Target, a DUF222 domain-containing protein from Mycobacterium: MSAISEHRTATGVDDDLELLGEQITALRELGQRDDEVSDEQIYDFSIRWGTALAGRLRRLAHYSALGLLDAADEVGFHTLRKELNEVSTLIDRFKLSRPRLATEVSPSRRHLRTA

Starting binder, a nanobody: QVQLVETGGGLVQPGGSLRLSCTASGFSLGHLDMRWVRQAPGKGLEWLSGIDQFFDTTTYADSVKGRFTISRDNAKNTLYLQMNSLQPDDTAVYFCAAEILGLDSPPSDLSGLDYWGQGTQVTVSS

Predicted starting complex, target first:
């Protein structure tokens, strides 16, 4: 056993912030041209989006709560939070995974729209 | 180690007010999805209120909306529940609880809560 195996480090933060930013940019582009995009392309994007939130966003949130982000990364995460808020209508429009809902009504109600 | 400690409970007459506090250690609670939950005698857990980490949006159960107010002070690492117009059926143990990140789940879904306080007793009695 080594002390390193018990130490939690904030590795991959720059990559996480960059990839999540790229997903937000791609979402904005999708919103501008969605009538020209196939259902397959929307589905493929939705998988990348959901994976990024479940892995990278959750990891960033955890690092931030533990105080493991440096000042520059906290600024980057703050900016990311703002950007996620700004695209919340697009997130809902394309039925993408989102951070905690503001109301009792769940986006998991998306299952009601599969028919 | 993350620890949540509730204080501010006690005995109050119907119509009265109390303010509960939940102080966190080991985590910055401003970076967590925080909730207040209660358990009345002989009953299950009831979600009351939540404040999310991303939008700072507050939510309330219908049973307490208009009477209870959730807030937090990140500098003091403390979550609050202001309870007004208390009635006997508000008698319960009140818990604060936290989730690292809730995705696609409503605030009333308690299954994802990672950390819980020990609870503080509120008794509303004439």
């Amino acid at each position: 056993m080594s002390a390193i195996s018990e130490h939690r480090t904030a590795t991959g933060v720059d990559d996480d912030l960059e990839l999540l930013g790229e997903q937000i940019t791609a979402l904005r582009e999708l919103g501008q041209r969605d009538d020209e995009v196939s259902d397959e392309q929307i589905y493929d994007f939705s998988i990348r989006w959901g994976t990024a939130l479940a892995g990278r966003l959750r990891r960033l949130a955890h690092y931030s709560a533990l105080g493991l982000l440096d000042a520059a990364d906290e600024v980057g995460f703050h900016t990311l939070r703002k950007e996620l808020n700004e695209v919340s209508t697009l997130i809902d429009r394309f039925k993408l995974s989102r951070p905690r809902l503001a109301t009792e009504v769940s986006p998991s109600r998306r299952h009601l729209r599969t028919a | 180690q993350v620890q949540l400690v509730e204080t501010g409970g006690g005995l109050v007459q119907p119509g009265g007010s109390l303010r509960l506090s939940c102080t966190a250690s080991g985590f910055s609670l401003g970076h967590l999805d925080m909730r207040w939950v209660r358990q009345a005698p002989g009953k299950g857990l009831e979600w009351l209120s939540g404040i999310d980490q991303f939008f700072d949006t507050t939510t309330y159960a219908d049973s307490v909306k208009g009477r209870f107010t959730i807030s937090r002070d990140n500098a003091k690492n403390t979550l609050y529940l202001q309870m007004n117009s208390l009635q006997p059926d508000d008698t319960a143990v009140y818990f604060c609880a936290a989730e690292i990140l809730g995705l696609d789940s409503p605030p009333s879904d308690l299954s994802g809560l990672d950390y819980w306080g020990q609870g503080t007793q509120v008794t509303v009695s004439s």

The site has a helical part, including target Leu57, Arg58 and Ala65, and a loop from Leu96 to Thr103. The nanobody's binding loops, CDR1 to CDR3, span both. Every verdict on binding here comes from a prediction, as does every structure, and nothing is measured. Residues are numbered sequentially along each chain, without an antibody scheme.

## Step 1: L103P

What does proline do in place of CDR3's Leu103? Computed binding goes down. The leucine rests against target Leu53, Ala54 and Pro99, whereas the variant cannot be placed reliably. Proline probably gives up that packing and constrains the backbone. The starting design remains the current lead.

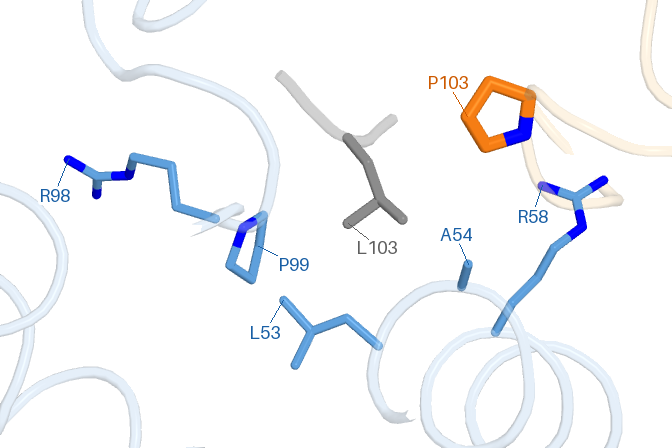
L103P overlaid on the earlier pose, with the old side chain gray, the new one orange and target residues, including Leu53, Ala54 and Pro99, blue. Here and below, any dashes link polar atoms that lie close in one sampled model; some don't hold up in repeat predictions, and the text doesn't count them.

## Step 2: L101D

And aspartate for the nearby Leu101? The modelled interface deteriorates. This binder leucine lies against target Leu57 and Arg58, and its backbone hydrogen-bonds to the arginine. No dependable pose emerges with aspartate, suggesting that nonpolar contact matters more here than a charge opposite Arg58.

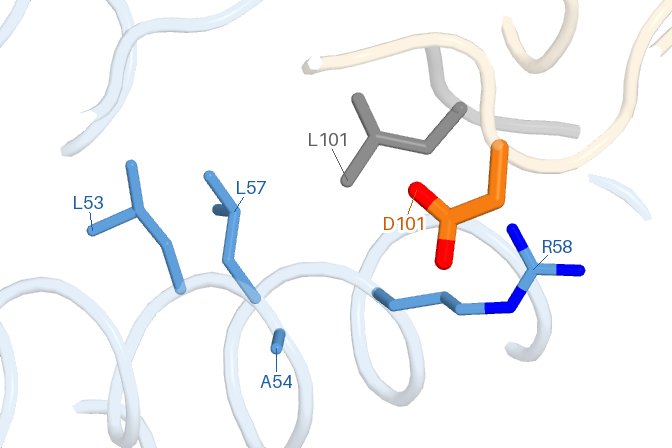
L101D overlaid on the earlier pose, beside target Leu57 and Arg58.

## Step 3: D104N

What if CDR3's Asp104 becomes neutral asparagine? Computed binding holds about level. Both residues hydrogen-bond to target Ser97 and the Arg98 backbone, so the charge appears dispensable. The pose shifts, adding contacts with target Leu101 and His62 and losing one with Arg100. The mutation is not kept.

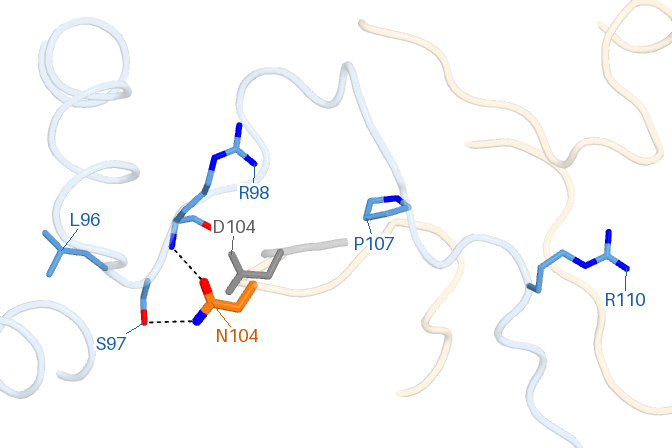
D104N with target Leu96, Ser97 and Arg98.

## Step 4: S105D

How does aspartate fare next door, replacing Ser105? Down goes computed binding. Serine hydrogen-bonds to target Arg100 through both backbone and side chain, while the variant's placement is uncertain. Binder Asp33 and Glu99 already pair with that arginine, so another acid may crowd like charges.

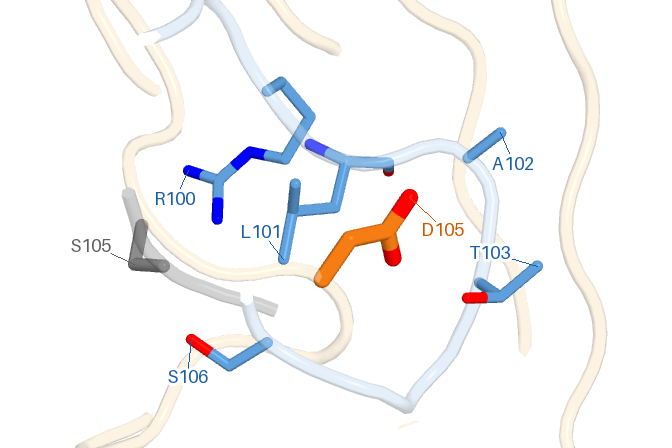
S105D overlaid on the earlier pose, near target Arg100 and Leu101.

## Step 5: S108W

Does a bulky tryptophan at CDR3's Ser108 matter? The modelled interface is essentially unchanged. Neither residue touches the target consistently, so the ring presumably finds nothing to hold. The current lead keeps serine.

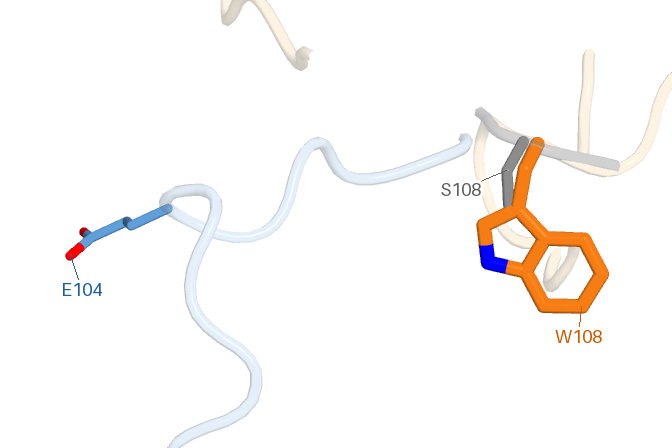
S108W with target Glu104.

## Step 6: S105M

Back at binder Ser105, what about methionine? Computed binding stays about the same, and the mutation is set aside. The side-chain hydrogen bond to target Arg100 disappears, but the backbone one survives and another forms with the backbone of target Leu101. Aspartate's trouble therefore looks more like charge than size.

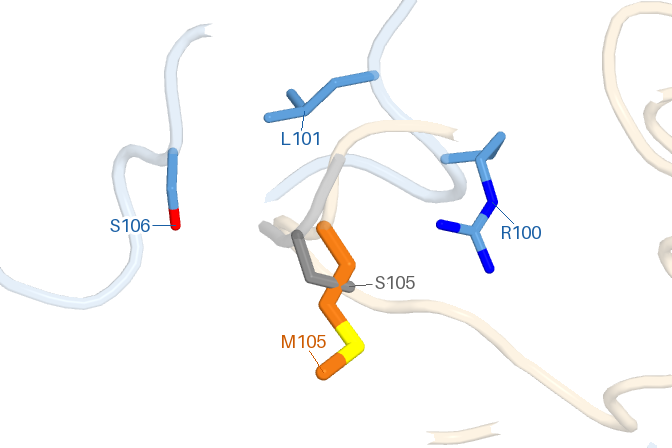
S105M with target Arg100 and Leu101.

## Step 7: D104G

What happens when binder Asp104 is cut back to glycine? The modelled interface deteriorates. No side chain remains to engage target Ser97 or the Arg98 backbone, and the binder finds no clear pose. A more flexible loop may contribute too.

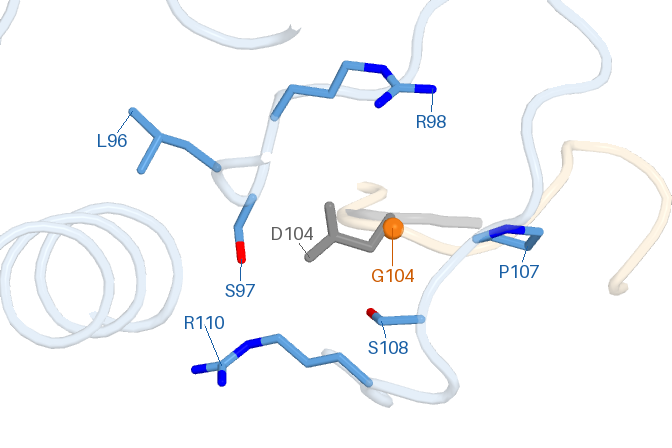
D104G with target Ser97 and Arg98.

## Step 8: L101I

How does isoleucine compare with the binder's Leu101? Computed binding hardly moves. Isoleucine still meets target Leu57 and Arg58, and adds Ala61, though the backbone hydrogen bond to Arg58 is lost. Either nonpolar shape seems to fit this pose, and leucine stays.

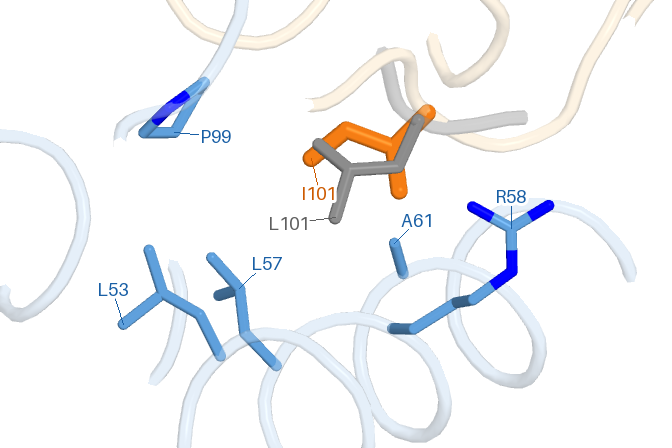
L101I with target Leu57, Arg58 and Ala61.

## Step 9: D104E

And if binder Asp104 is lengthened to glutamate? Computed binding goes down, with no trustworthy pose. The extra carbon plausibly spoils the hydrogen-bond geometry at target Ser97 and Arg98. Taken with asparagine and glycine, this points to a need for a polar group at a particular reach.

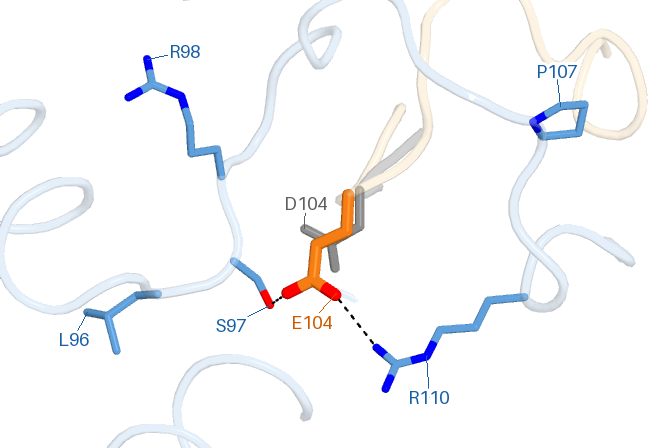
D104E with target Ser97 and Arg98.

## Step 10: L32D

Turning to CDR1, what does aspartate do at Leu32? It makes the modelled interface deteriorate. Leucine touches target Ala65, whose methyl group offers nothing to a charge. The variant has no reliable placement, perhaps because stripping water from an acid there is costly.

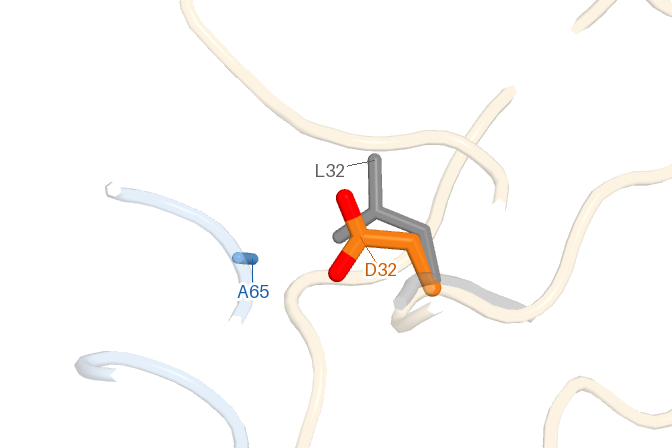
L32D overlaid on the earlier pose, beside target Ala65.

## Step 11: H31K

What does lysine do at the neighbouring His31? Computed binding goes up. Like histidine, it lies against target Ser64 and Ala65 and hydrogen-bonds to the serine's side chain. It loses a bond to that serine's backbone, but its long, positive side chain forms a salt bridge with target Glu74, the likely source of the gain. Elsewhere, binder Phe55 meets target Leu101, and binder Tyr115 bonds to target His62. The H31K variant becomes the current lead.

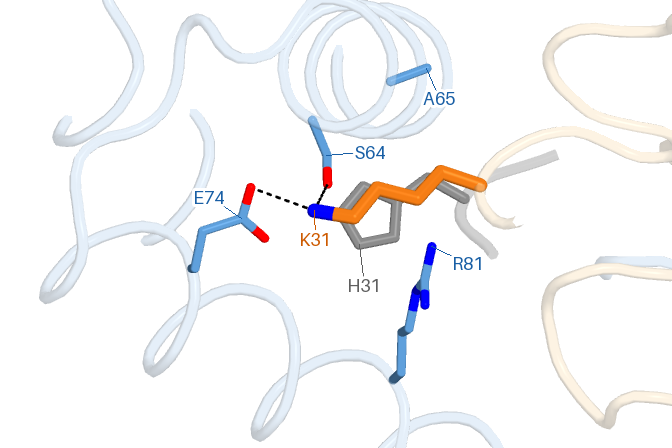
H31K with target Ser64, Ala65 and Glu74.

## Step 12: G102H

What follows from giving CDR3's Gly102 a histidine side chain? Against the current lead, the modelled interface deteriorates. The backbone bond with target Arg100 persists, and histidine touches target Leu101. However, the pose shifts and binder Asp33 loses its salt bridge to Arg100, which may outweigh the added packing.

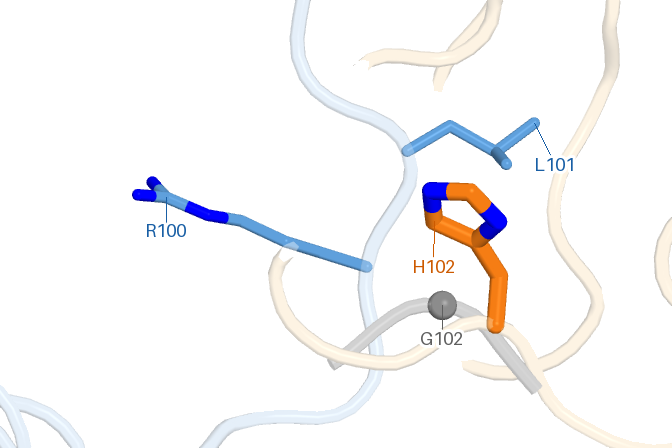
G102H with target Arg100 and Leu101.

## Step 13: D33R

What if CDR1's Asp33 itself becomes arginine? Computed binding goes down sharply. The salt bridge partner of target Arg100 is replaced by a positive residue, and no convincing pose remains. Repulsion is the natural inference, especially with binder Arg35 already close by.

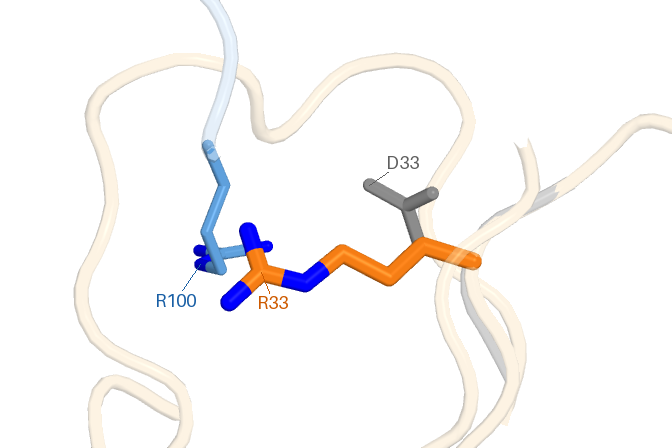
D33R overlaid on the earlier pose, beside target Arg100.

## Step 14: P107E

How does glutamate serve in place of CDR3's Pro107? The modelled interface deteriorates. Proline leans on target Arg100, whereas glutamate finds no lasting partner. The binder shifts, its Asp33 parting from target Arg100 and its Asp104 from target Ser97. Proline's rigidity may help hold the loop in register.

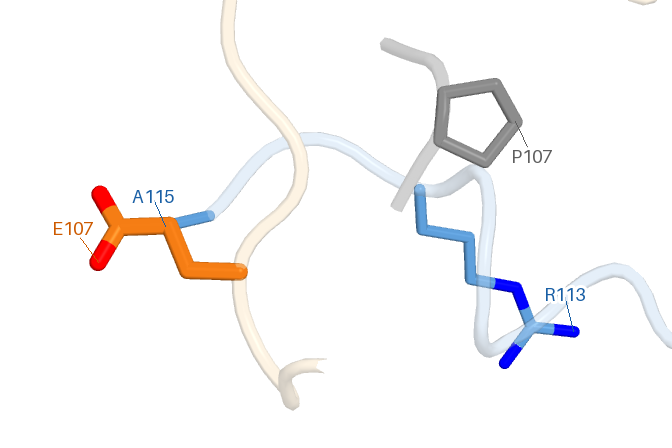
P107E with target Arg113 and Ala115, the earlier binder overlaid on the new pose.

## Step 15: F55L

In CDR2, what comes of trading Phe55 for leucine? The modelled interface improves greatly. Phenylalanine sits against target Asn85 and Leu101, while leucine only grazes target Ala102 and Thr103. The pose shifts, bringing binder Gln53 and Leu101 against the target's Leu101, and binder Lys31 gains a bond to the target Ser64 backbone. Some contacts with target Pro99 and Arg100 are lost. The smaller side chain may let the whole binder seat better. H31K+F55L is now the current lead.

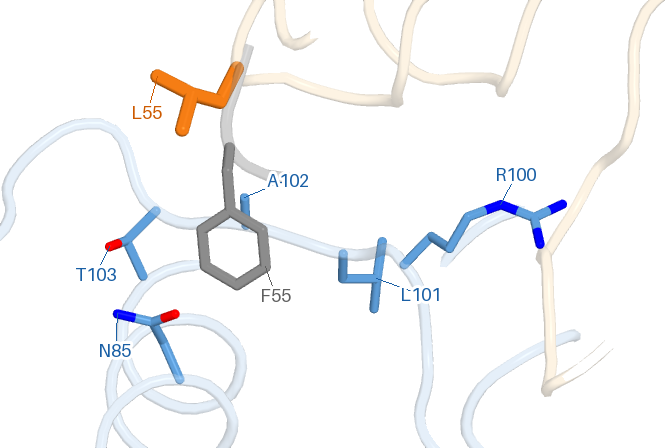
F55L with target Asn85, Leu101, Ala102 and Thr103.

## Step 16: L101I

What does isoleucine at binder Leu101 do in this background? Computed binding goes down a long way. Both residues touch target Leu57, Arg58 and Leu101, so the contacts do not explain the drop. Since the same mutation is neutral in step 8, the shifted pose may be less tolerant of branching near the backbone.

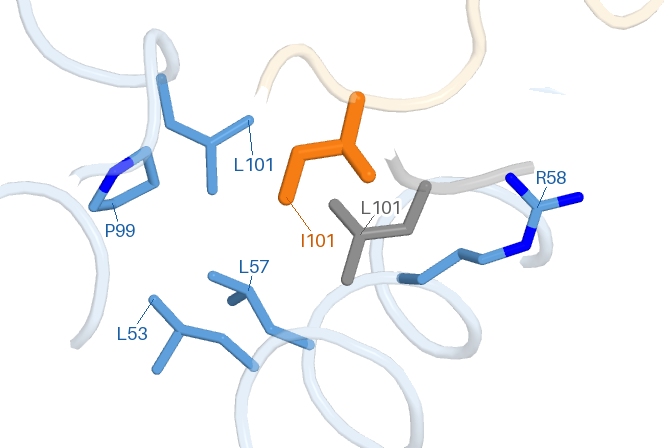
L101I with target Leu57, Arg58 and Leu101.

## Step 17: P107L

And leucine for binder Pro107? The modelled interface deteriorates severely. Proline has no consistent target contact in the current lead, while leucine reaches target Arg100. Binder Ser105 also regains a bond to Arg100, and binder Leu55 meets target Val105. These gains cannot account for the result, but both replacements at this position fit a role for proline in shaping CDR3.

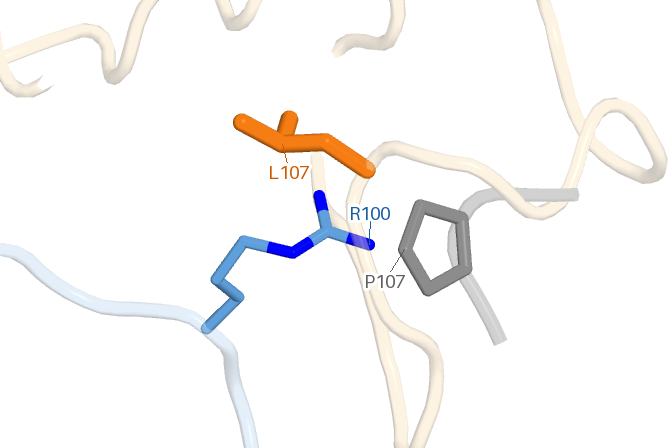
P107L with target Arg100.

## What the target wants

The best design is H31K+F55L, with predicted binding far above the start: QVQLVETGGGLVQPGGSLRLSCTASGFSLGKLDMRWVRQAPGKGLEWLSGIDQFLDTTTYADSVKGRFTISRDNAKNTLYLQMNSLQPDDTAVYFCAAEILGLDSPPSDLSGLDYWGQGTQVTVSS

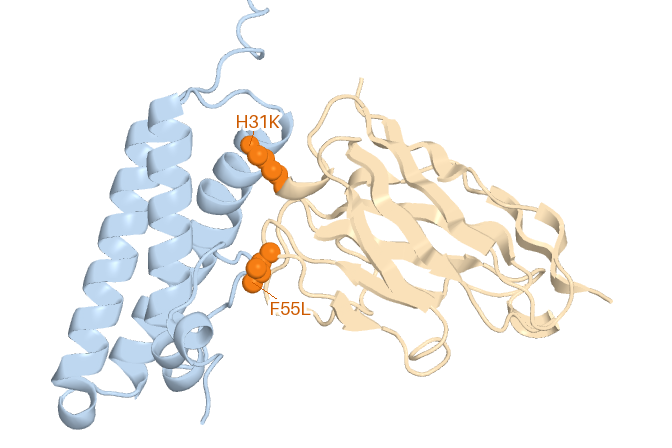
The final complex, with the target pale blue, the binder pale orange and the side chains of H31K+F55L as orange spheres.

Against the target's helices, the predictions favor nonpolar binder residues: Leu32 on Ala65, Leu101 on Leu57 and Arg58, and Leu103 on Leu53 and Ala54. They prefer lysine at binder position 31, within reach of target Glu74, and leucine over phenylalanine at 55.

Along the target's loop, they favor an acid at binder position 33, which joins Glu99 in pairing with target Arg100. In CDR3 they favor glycine at 102, a short polar aspartate or asparagine at 104, an uncharged residue at 105 and proline at 107.

They disfavor acids at binder positions 32, 101 and 105, arginine at 33, proline at 103, and lengthening or removing the side chain at 104. In the best design even isoleucine at 101 lowers computed binding steeply, so a mutation tolerated in one pose needs checking again in another.